The target is a YlxR domain-containing protein from Mycobacteriales: MIQRKPSAMAHGRPDIPCGPVRTCVGCRKRELAVELLRVVAESTGNGNYAVIVDTARGLPGRGAWLHPVPQCVQQAIRRRAFTRALRITGSPDISAVVEHIGGLDVPGPPSNRTGSKEHEHTVKSR

The starting nanobody, numbered sequentially along its chain, is: QVQLVESGGGLVQVGGSLRLSCVVSGSTFDILLLGWYRQAPGKRREMVADILFDGTTRYAGSVKGRFTISRDNAKKTSYLQMNNVKPEDTGVYYCRLASDGSYWGQGTQVTVSS

In silico complex, binder last:
Amino acid sequence: MIQRKPSAMAHGRPDIPCGPVRTCVGCRKRELAVELLRVVAESTGNGNYAVIVDTARGLPGRGAWLHPVPQCVQQAIRRRAFTRALRITGSPDISAVVEHIGGLDVPGPPSNRTGSKEHEHTVKSR
Amino acid sequence: QVQLVESGGGLVQVGGSLRLSCVVSGSTFDILLLGWYRQAPGKRREMVADILFDGTTRYAGSVKGRFTISRDNAKKTSYLQMNNVKPEDTGVYYCRLASDGSYWGQGTQVTVSS
Repeated sequence: MIQRKPSAMAHGRPDIPCGPVRTCVGCRKRELAVELLRVVAESTGNGNYAVIVDTARGLPGRGAWLHPVPQCVQQAIRRRAFTRALRITGSPDISAVVEHIGGLDVPGPPSNRTGSKEHEHTVKSR
Repeated sequence: QVQLVESGGGLVQVGGSLRLSCVVSGSTFDILLLGWYRQAPGKRREMVADILFDGTTRYAGSVKGRFTISRDNAKKTSYLQMNNVKPEDTGVYYCRLASDGSYWGQGTQVTVSS
């Protein structure tokens, strides 16, 4: 007897795109939130912040949204869009976002990211 | 086809200096992060240093103040300047890039001798 596969698999899953719309902070295009990565700010002390990934979309506080692709991360960095969207100051550590997109499969360091010149040996290439 | 080619490894005396280079070829996308990891015999691969597209850096505590990472975005190259090396710095050093995924080089051996 041939068993028909009914379209019942679509019963609990809408075929029509719906749900909240958000703006990617990188490219500024509007997108269904399900297509975007949500990030939130976390204080790291001394007025510093890290941007952390909210994969479950359950972390409290103001969120920012972006396409999980390198181009949108770079545009958000260039525009300082994380600080604006998250209502924070300074230069937040965005390492967690980069590692999420890059798929790091080894343990990461426990250190904070530092920018620019300090009073120590810091070298920028250009 | 993305390839990462490390160079500059070898034998170095305790307290000496060595410079590692990593050239990325075949990449058609922007590189978010270039980094260096190392693995000593019998140990896990550990982060040494990395540098983001905007020039910001991170260092493992054991190398901070002794090692310096830099990048040349036009040449898609990262450098690790290793100064005042110690026996614990011995291991295989791997170049990494992060973009739409993680990519690794083949590794270059660094051996610190007394």

All structures and outcomes here are computed rather than measured, and real binding may differ.

Problem. Y59H replaces the binder's CDR2 residue Tyr59, which has no lasting contact with the target. Would this variant be predicted to lose grip?

Solution. Yes, its predicted grip loosens, so the starting design remains the baseline. No reliable pose emerges, and the contacts do not explain the loss.

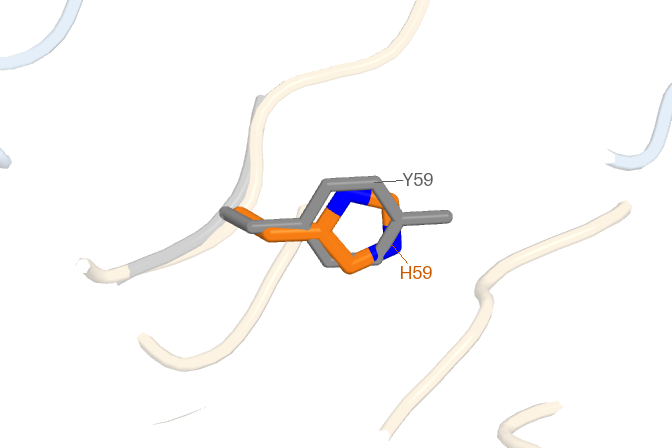
Y59H on the baseline pose, with the old side chain gray and the new orange; target residues, blue in close-ups, are too distant to appear. In every panel, a dashed line is a polar contact in that particular model; the text goes by what most predictions agree on, which may be fewer bonds.

Problem. In CDR1, Leu32 rests against target Pro70, Val73, Gln74 and Val98; in CDR2, Leu52 meets target Ile94 and Val98. How does predicted affinity change with L32V and L52F?

Solution. Predicted affinity falls sharply, and the binder's placement becomes uncertain. Valine may be too short to span the largely nonpolar patch, or phenylalanine may fit awkwardly.

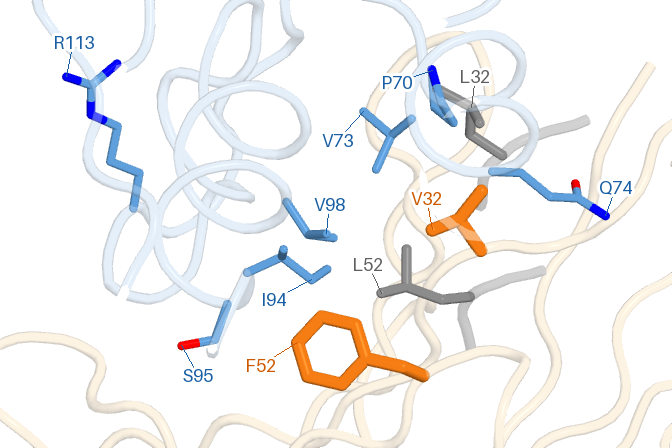
L32V and L52F with target Pro70, Val73, Gln74, Ile94 and Val98.

Problem. Arg58 in CDR2 touches target Ser95 and forms a salt bridge with target Glu99, while Gly101 in CDR3 grazes target Ile101 and Gly102. Might R58K with G101F bind more poorly?

Solution. Yes, much poorer binding is expected, with no dependable pose. A disturbed salt bridge or crowding by the new ring could be responsible.

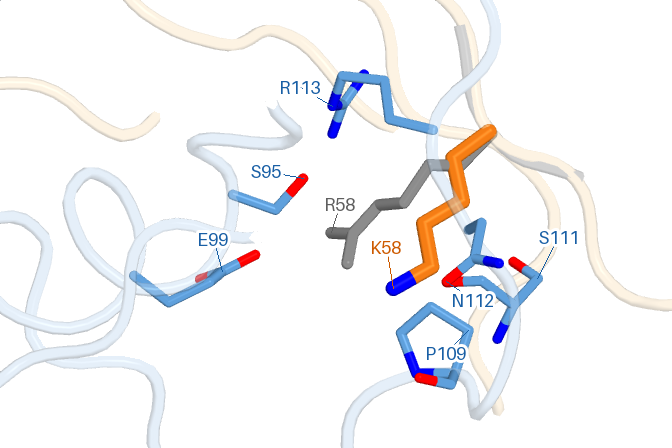
R58K on the baseline pose, near target Ser95 and Glu99.

Problem. Does R58K alone, changing the side chain that meets target Ser95 and Glu99, hold the target more firmly than the baseline?

Solution. No, far less firmly in the prediction, and the pose is unresolved. Lysine keeps the positive charge, so arginine's reach and forked, hydrogen-bonding tip probably matter.

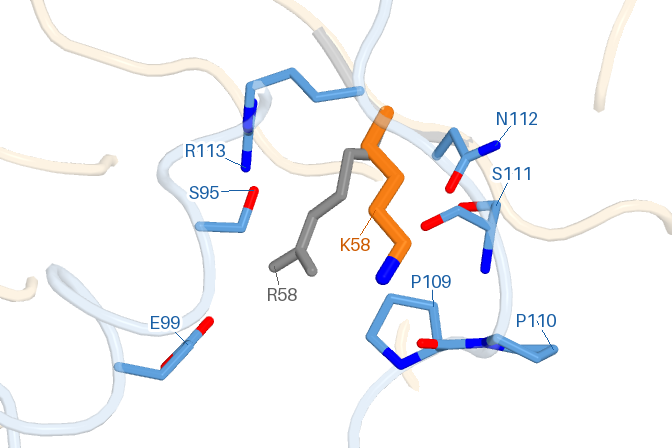
R58K overlaid on the baseline, beside target Ser95 and Glu99.

Problem. Binder Asp54 in CDR2 leans on target Ile77, and Ser99 in CDR3 brushes target Pro70, Ile101 and Gly102. Would D54S with S99Y lose grip?

Solution. Yes, the modelled grip loosens greatly. Without a trustworthy pose, neither the smaller serine nor the bulkier tyrosine can be singled out.

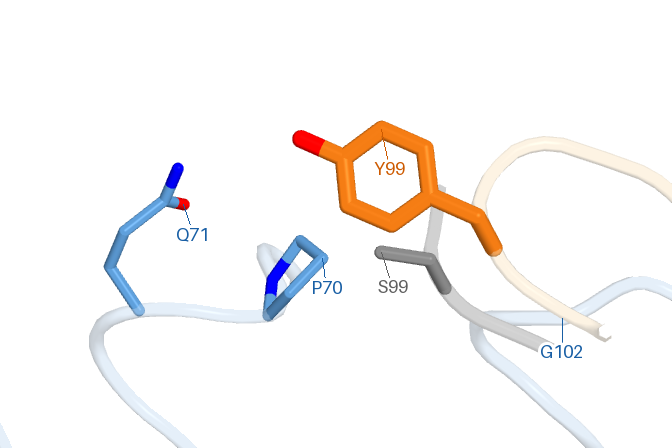
S99Y on the baseline pose, with target Pro70, Gln71 and Gly102.

Problem. Y59R puts a positive charge in place of binder Tyr59, which lacks a steady target partner. Describe the change in predicted affinity.

Solution. Predicted affinity drops steeply, leaving no clear pose. Since histidine also does harm, tyrosine may support the nanobody's own structure, though target contacts offer no explanation.

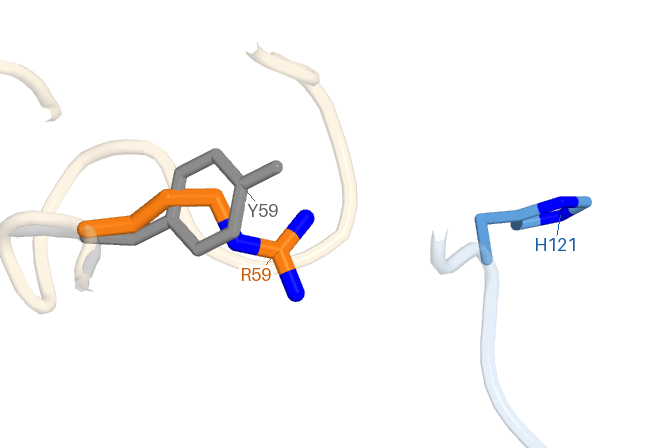
Y59R on the baseline pose, with target His121.

Problem. A98I enlarges Ala98 in CDR3, which only just reaches target Val98 and Gly102. Might this variant bind more poorly?

Solution. No, it is expected to bind better and becomes the baseline. Binder Ile98 nestles against target Val98, Glu99, Ile101 and Gly102, probably filling space that alanine leaves beside the helix. As the pose shifts, binder Leu32 gains target Ile101, while binder Phe53 loses target Arg78.

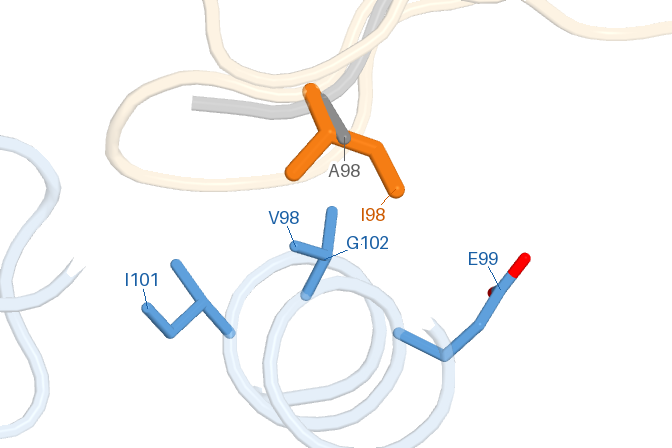
A98I in the new pose, with target Val98, Glu99, Ile101 and Gly102.

Problem. Phe29 in CDR1 makes no consistent target contact. Does F29S leave the target more firmly bound?

Solution. Yes, firmer binding is predicted, and F29S is kept. Binder Ser29 merely skims target Pro70 in a shifted pose, too little contact to explain the gain.

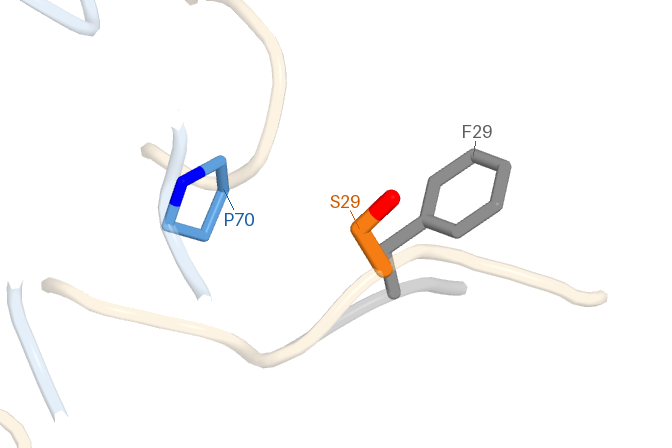
F29S in the new pose, beside target Pro70.

Problem. Binder Asp30 in CDR1 lies against target Gln74, and binder Ser99 lightly touches target Pro70 and Ile101. Would D30G with S99R lose grip?

Solution. No, the predicted grip tightens, and both replacements join the baseline. Binder Gly30 grazes target Pro70 and Gln74, Arg99 keeps serine's faint contacts, and binder Leu52 leaves target Val98. Glycine's flexibility or the more positive charge might help, but their effects are not separated.

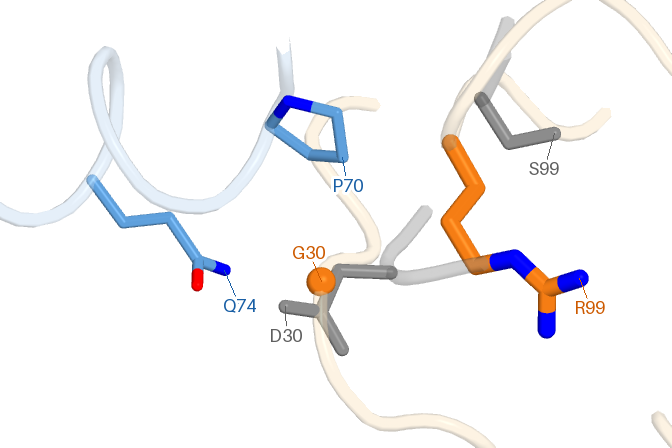
D30G and S99R with target Pro70 and Gln74.

Problem. In CDR1, Gly30 skims target Pro70 and Gln74, and Leu33 presses on target Val98. Describe the predicted effect of G30D with L33D.

Solution. Predicted affinity falls heavily, with no credible pose. Burying a charge against valine is plausibly costly, although restoring binder Asp30 may contribute.

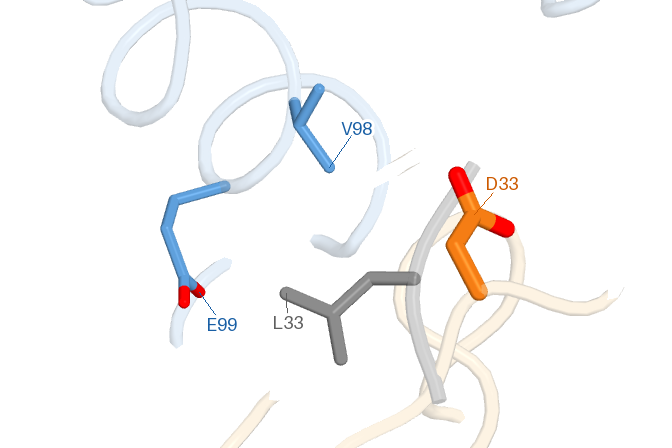
L33D on the baseline pose, with target Val98 and Glu99.

Problem. Binder Gly30 sits lightly by target Pro70 and Gln74, while binder Leu52 contacts target Ile94 and Ser95. Might G30A with L52Y bind more poorly?

Solution. Yes, far poorer binding is expected. Binder Ala30 has no stable contact, and Tyr52 hydrogen-bonds to the backbone of target Ile94. The pose shifts, and binder Arg58 trades its salt bridge with target Glu99 for one with target Asp93, which may cost more than the new hydrogen bond returns.

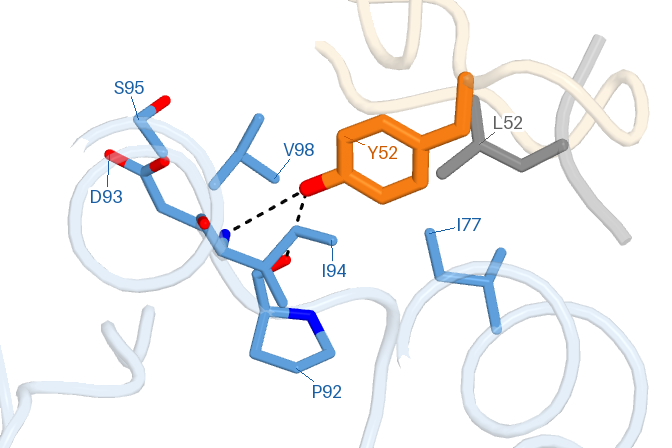
L52Y with target Asp93, Ile94, Ser95 and Val98.

Problem. Binder Ile98 fits against target Val98, Glu99, Ile101 and Gly102, and binder Arg99 brushes target Pro70 and Ile101. Does I98Y with R99G hold the target more firmly?

Solution. No, the computed hold is much weaker and the pose uncertain. Tyrosine may overfill the space beside the helix, or glycine may slacken CDR3.

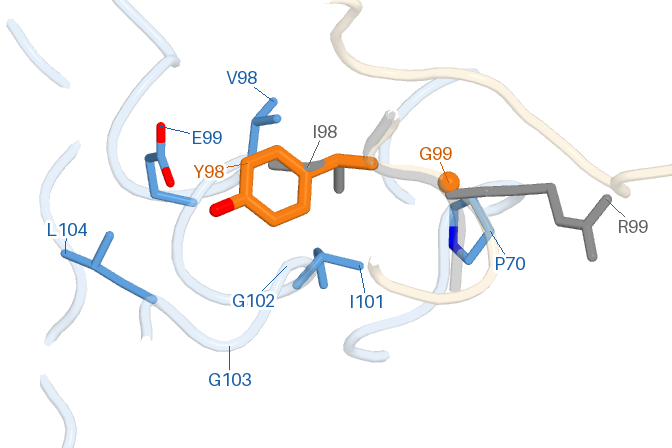
I98Y and R99G on the baseline pose, with target Pro70, Val98, Glu99, Ile101 and Gly102.

Problem. Binder Asp54 now scarcely reaches target Ile77 and Ile94, while Ser102 in CDR3 hydrogen-bonds to the backbone of target Gly102. Would D54T with S102T lose grip?

Solution. No, the predicted grip tightens, and both are carried forward. Binder Thr54 settles on target Ile77, Thr102 adds a bond between its backbone and that of target Gly102, and binder Phe53 gains target Val73 and Ile94. Better nonpolar packing may outweigh the losses, which include binder Ile31's backbone bond to target Gln74, but neither replacement is isolated.

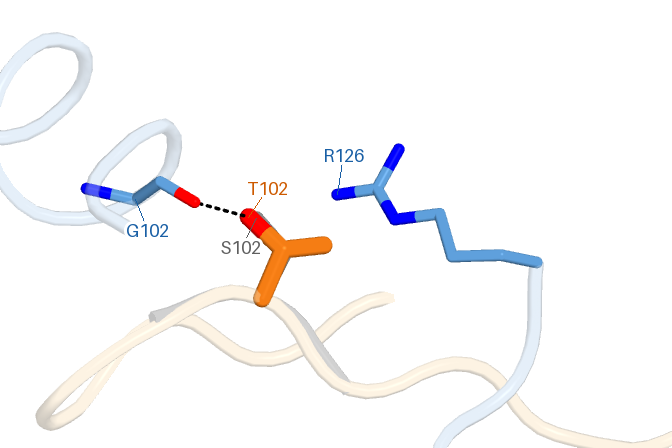
S102T in the new pose, with target Gly102 and Arg126.

Problem. Binder Leu52 rests on target Ile94 and Ser95, and binder Gly101 grazes target Ile101, Gly102 and Leu104. How does predicted affinity respond to L52T with G101S?

Solution. Predicted affinity falls sharply, and the binder docks differently. Its Thr52 hydrogen-bonds to target Ser95 but loses target Ile94, while its Ser101 skims target Pro70. Lost hydrophobic contact or the loss of glycine's backbone freedom could explain this.

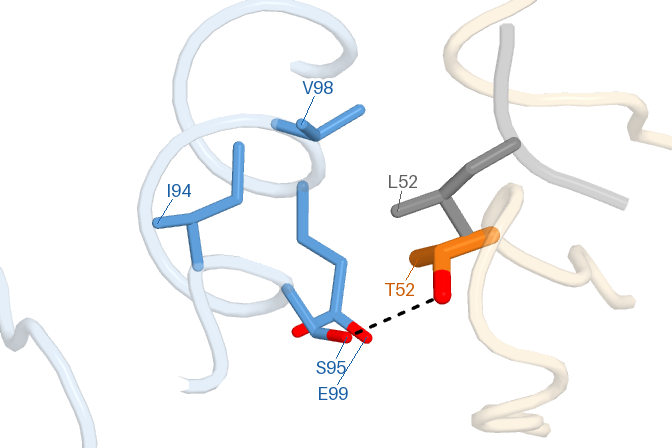
L52T with target Ile94, Ser95, Val98 and Glu99.

Problem. Binder Arg99 brushes target Pro70 and Ile101, and binder Thr102 hydrogen-bonds to target Gly102. Might R99S with T102S bind more poorly?

Solution. No, similar binding is expected, and the baseline stands. Both serines preserve those contacts, suggesting that neither longer side chain is essential, though opposing effects could cancel.

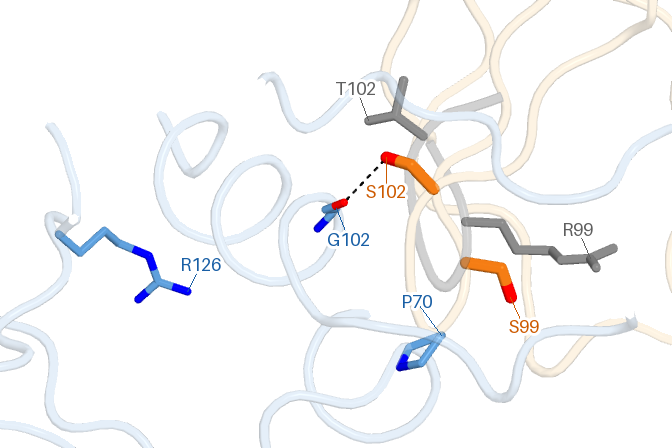
T102S and R99S with target Pro70, Gly102 and Arg126.

Problem. Asp50 in CDR2 lies near target Glu99, and both are negatively charged. Does D50G leave the target more firmly bound?

Solution. No, far weaker binding is predicted. The pose changes, and binder Gly50 has no steady target contact. Despite the apparent repulsion, aspartate may position the binder's arginines, or glycine may destabilize the local fold.

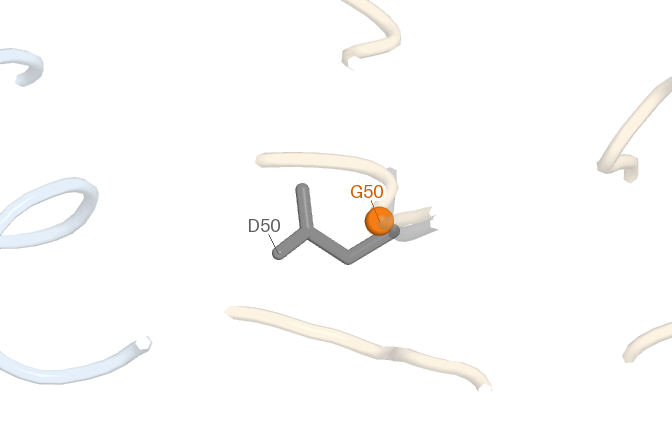
D50G in the new pose, with no target residue near enough to draw.

Problem. Binder Leu32 now spans target Pro70, Val73, Gln74, Val98 and Ile101. Would L32A lose grip?

Solution. Yes, the modelled grip loosens greatly, with no settled pose. Alanine probably cannot bridge the two target helices as leucine does, which also fits the earlier variant containing L32V.

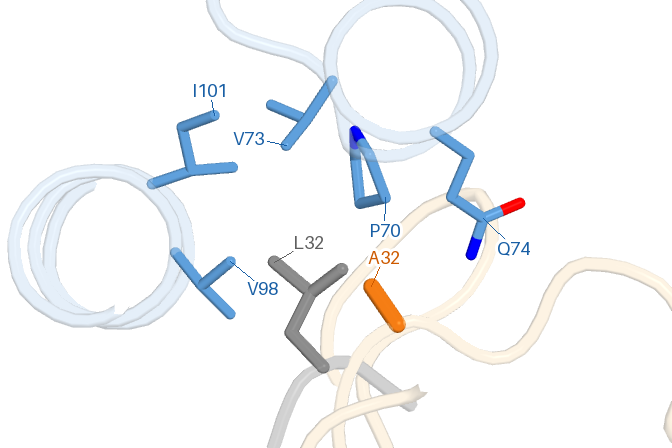
L32A with target Pro70, Val73, Gln74, Val98 and Ile101.

Problem. Binder Arg99 makes only glancing contact with target Pro70 and Ile101. Describe the change in predicted affinity from R99Y.

Solution. Predicted affinity falls. The tyrosine lies against target Pro70, but the pose shifts and binder Arg58 loses its packing with target Ser95. Accommodating the ring may disturb the fit elsewhere.

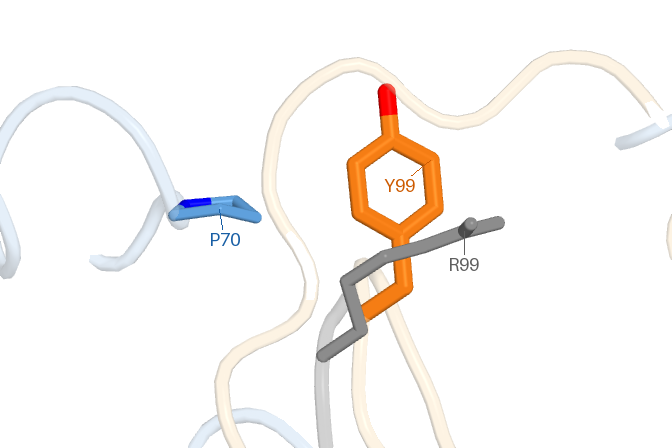
R99Y beside target Pro70.

Problem. Binder Leu52 meets target Ile94 and Ser95, while binder Arg99 skims target Pro70 and Ile101. Might L52F with R99Y bind more poorly?

Solution. Yes, poorer binding is expected. Binder Phe52 contacts target Ser95 and Val98, binder Tyr99 meets target Pro70, and binder Thr54 loses target Ile77. R99Y is harmful alone, so L52F offers no rescue but is not clearly to blame.

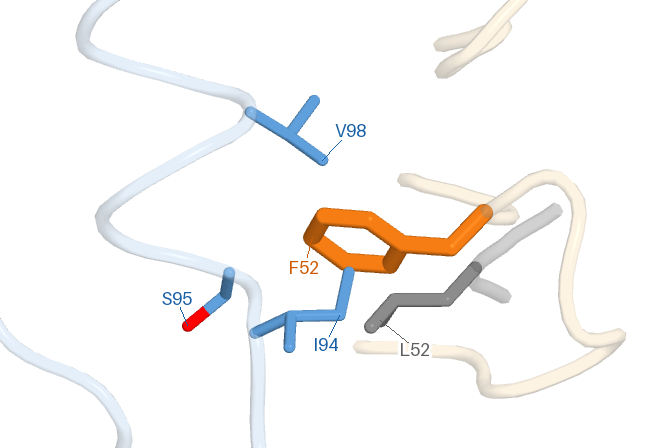
L52F with target Ile94, Ser95 and Val98.

The best design carries F29S, D30G, D54T, A98I, S99R and S102T, and is predicted to bind far better than the start, with a confidently modelled interface: QVQLVESGGGLVQVGGSLRLSCVVSGSTSGILLLGWYRQAPGKRREMVADILFTGTTRYAGSVKGRFTISRDNAKKTSYLQMNNVKPEDTGVYYCRLIRDGTYWGQGTQVTVSS

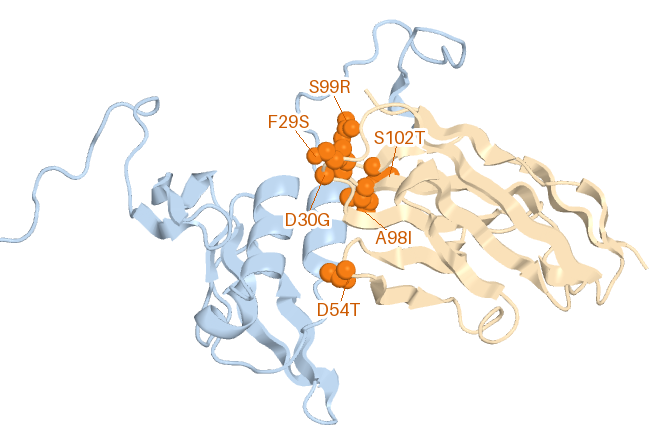
The final complex, with the target pale blue, the binder pale orange and the changed side chains as orange spheres.

The predictions favor a binder that covers the target's two helices with well-sized nonpolar side chains: leucines at binder positions 32, 33 and 52, Phe53 and Ile98, with Thr54 against target Ile77. Binder Arg58 and Arg96 pair with target Glu99, and serine or threonine at binder position 102 bonds to the backbone of target Gly102. Elsewhere on the binder, they favor Ser29 and keeping Asp50 and Tyr59, while Gly30 and Gly101 have support only from combined replacements.

They disfavor shortening binder Leu32, lysine at 58 and tyrosine at 99. Less certainly, because these come in pairs with other replacements, they argue against aspartate at 33, threonine or tyrosine at 52, and tyrosine at 98.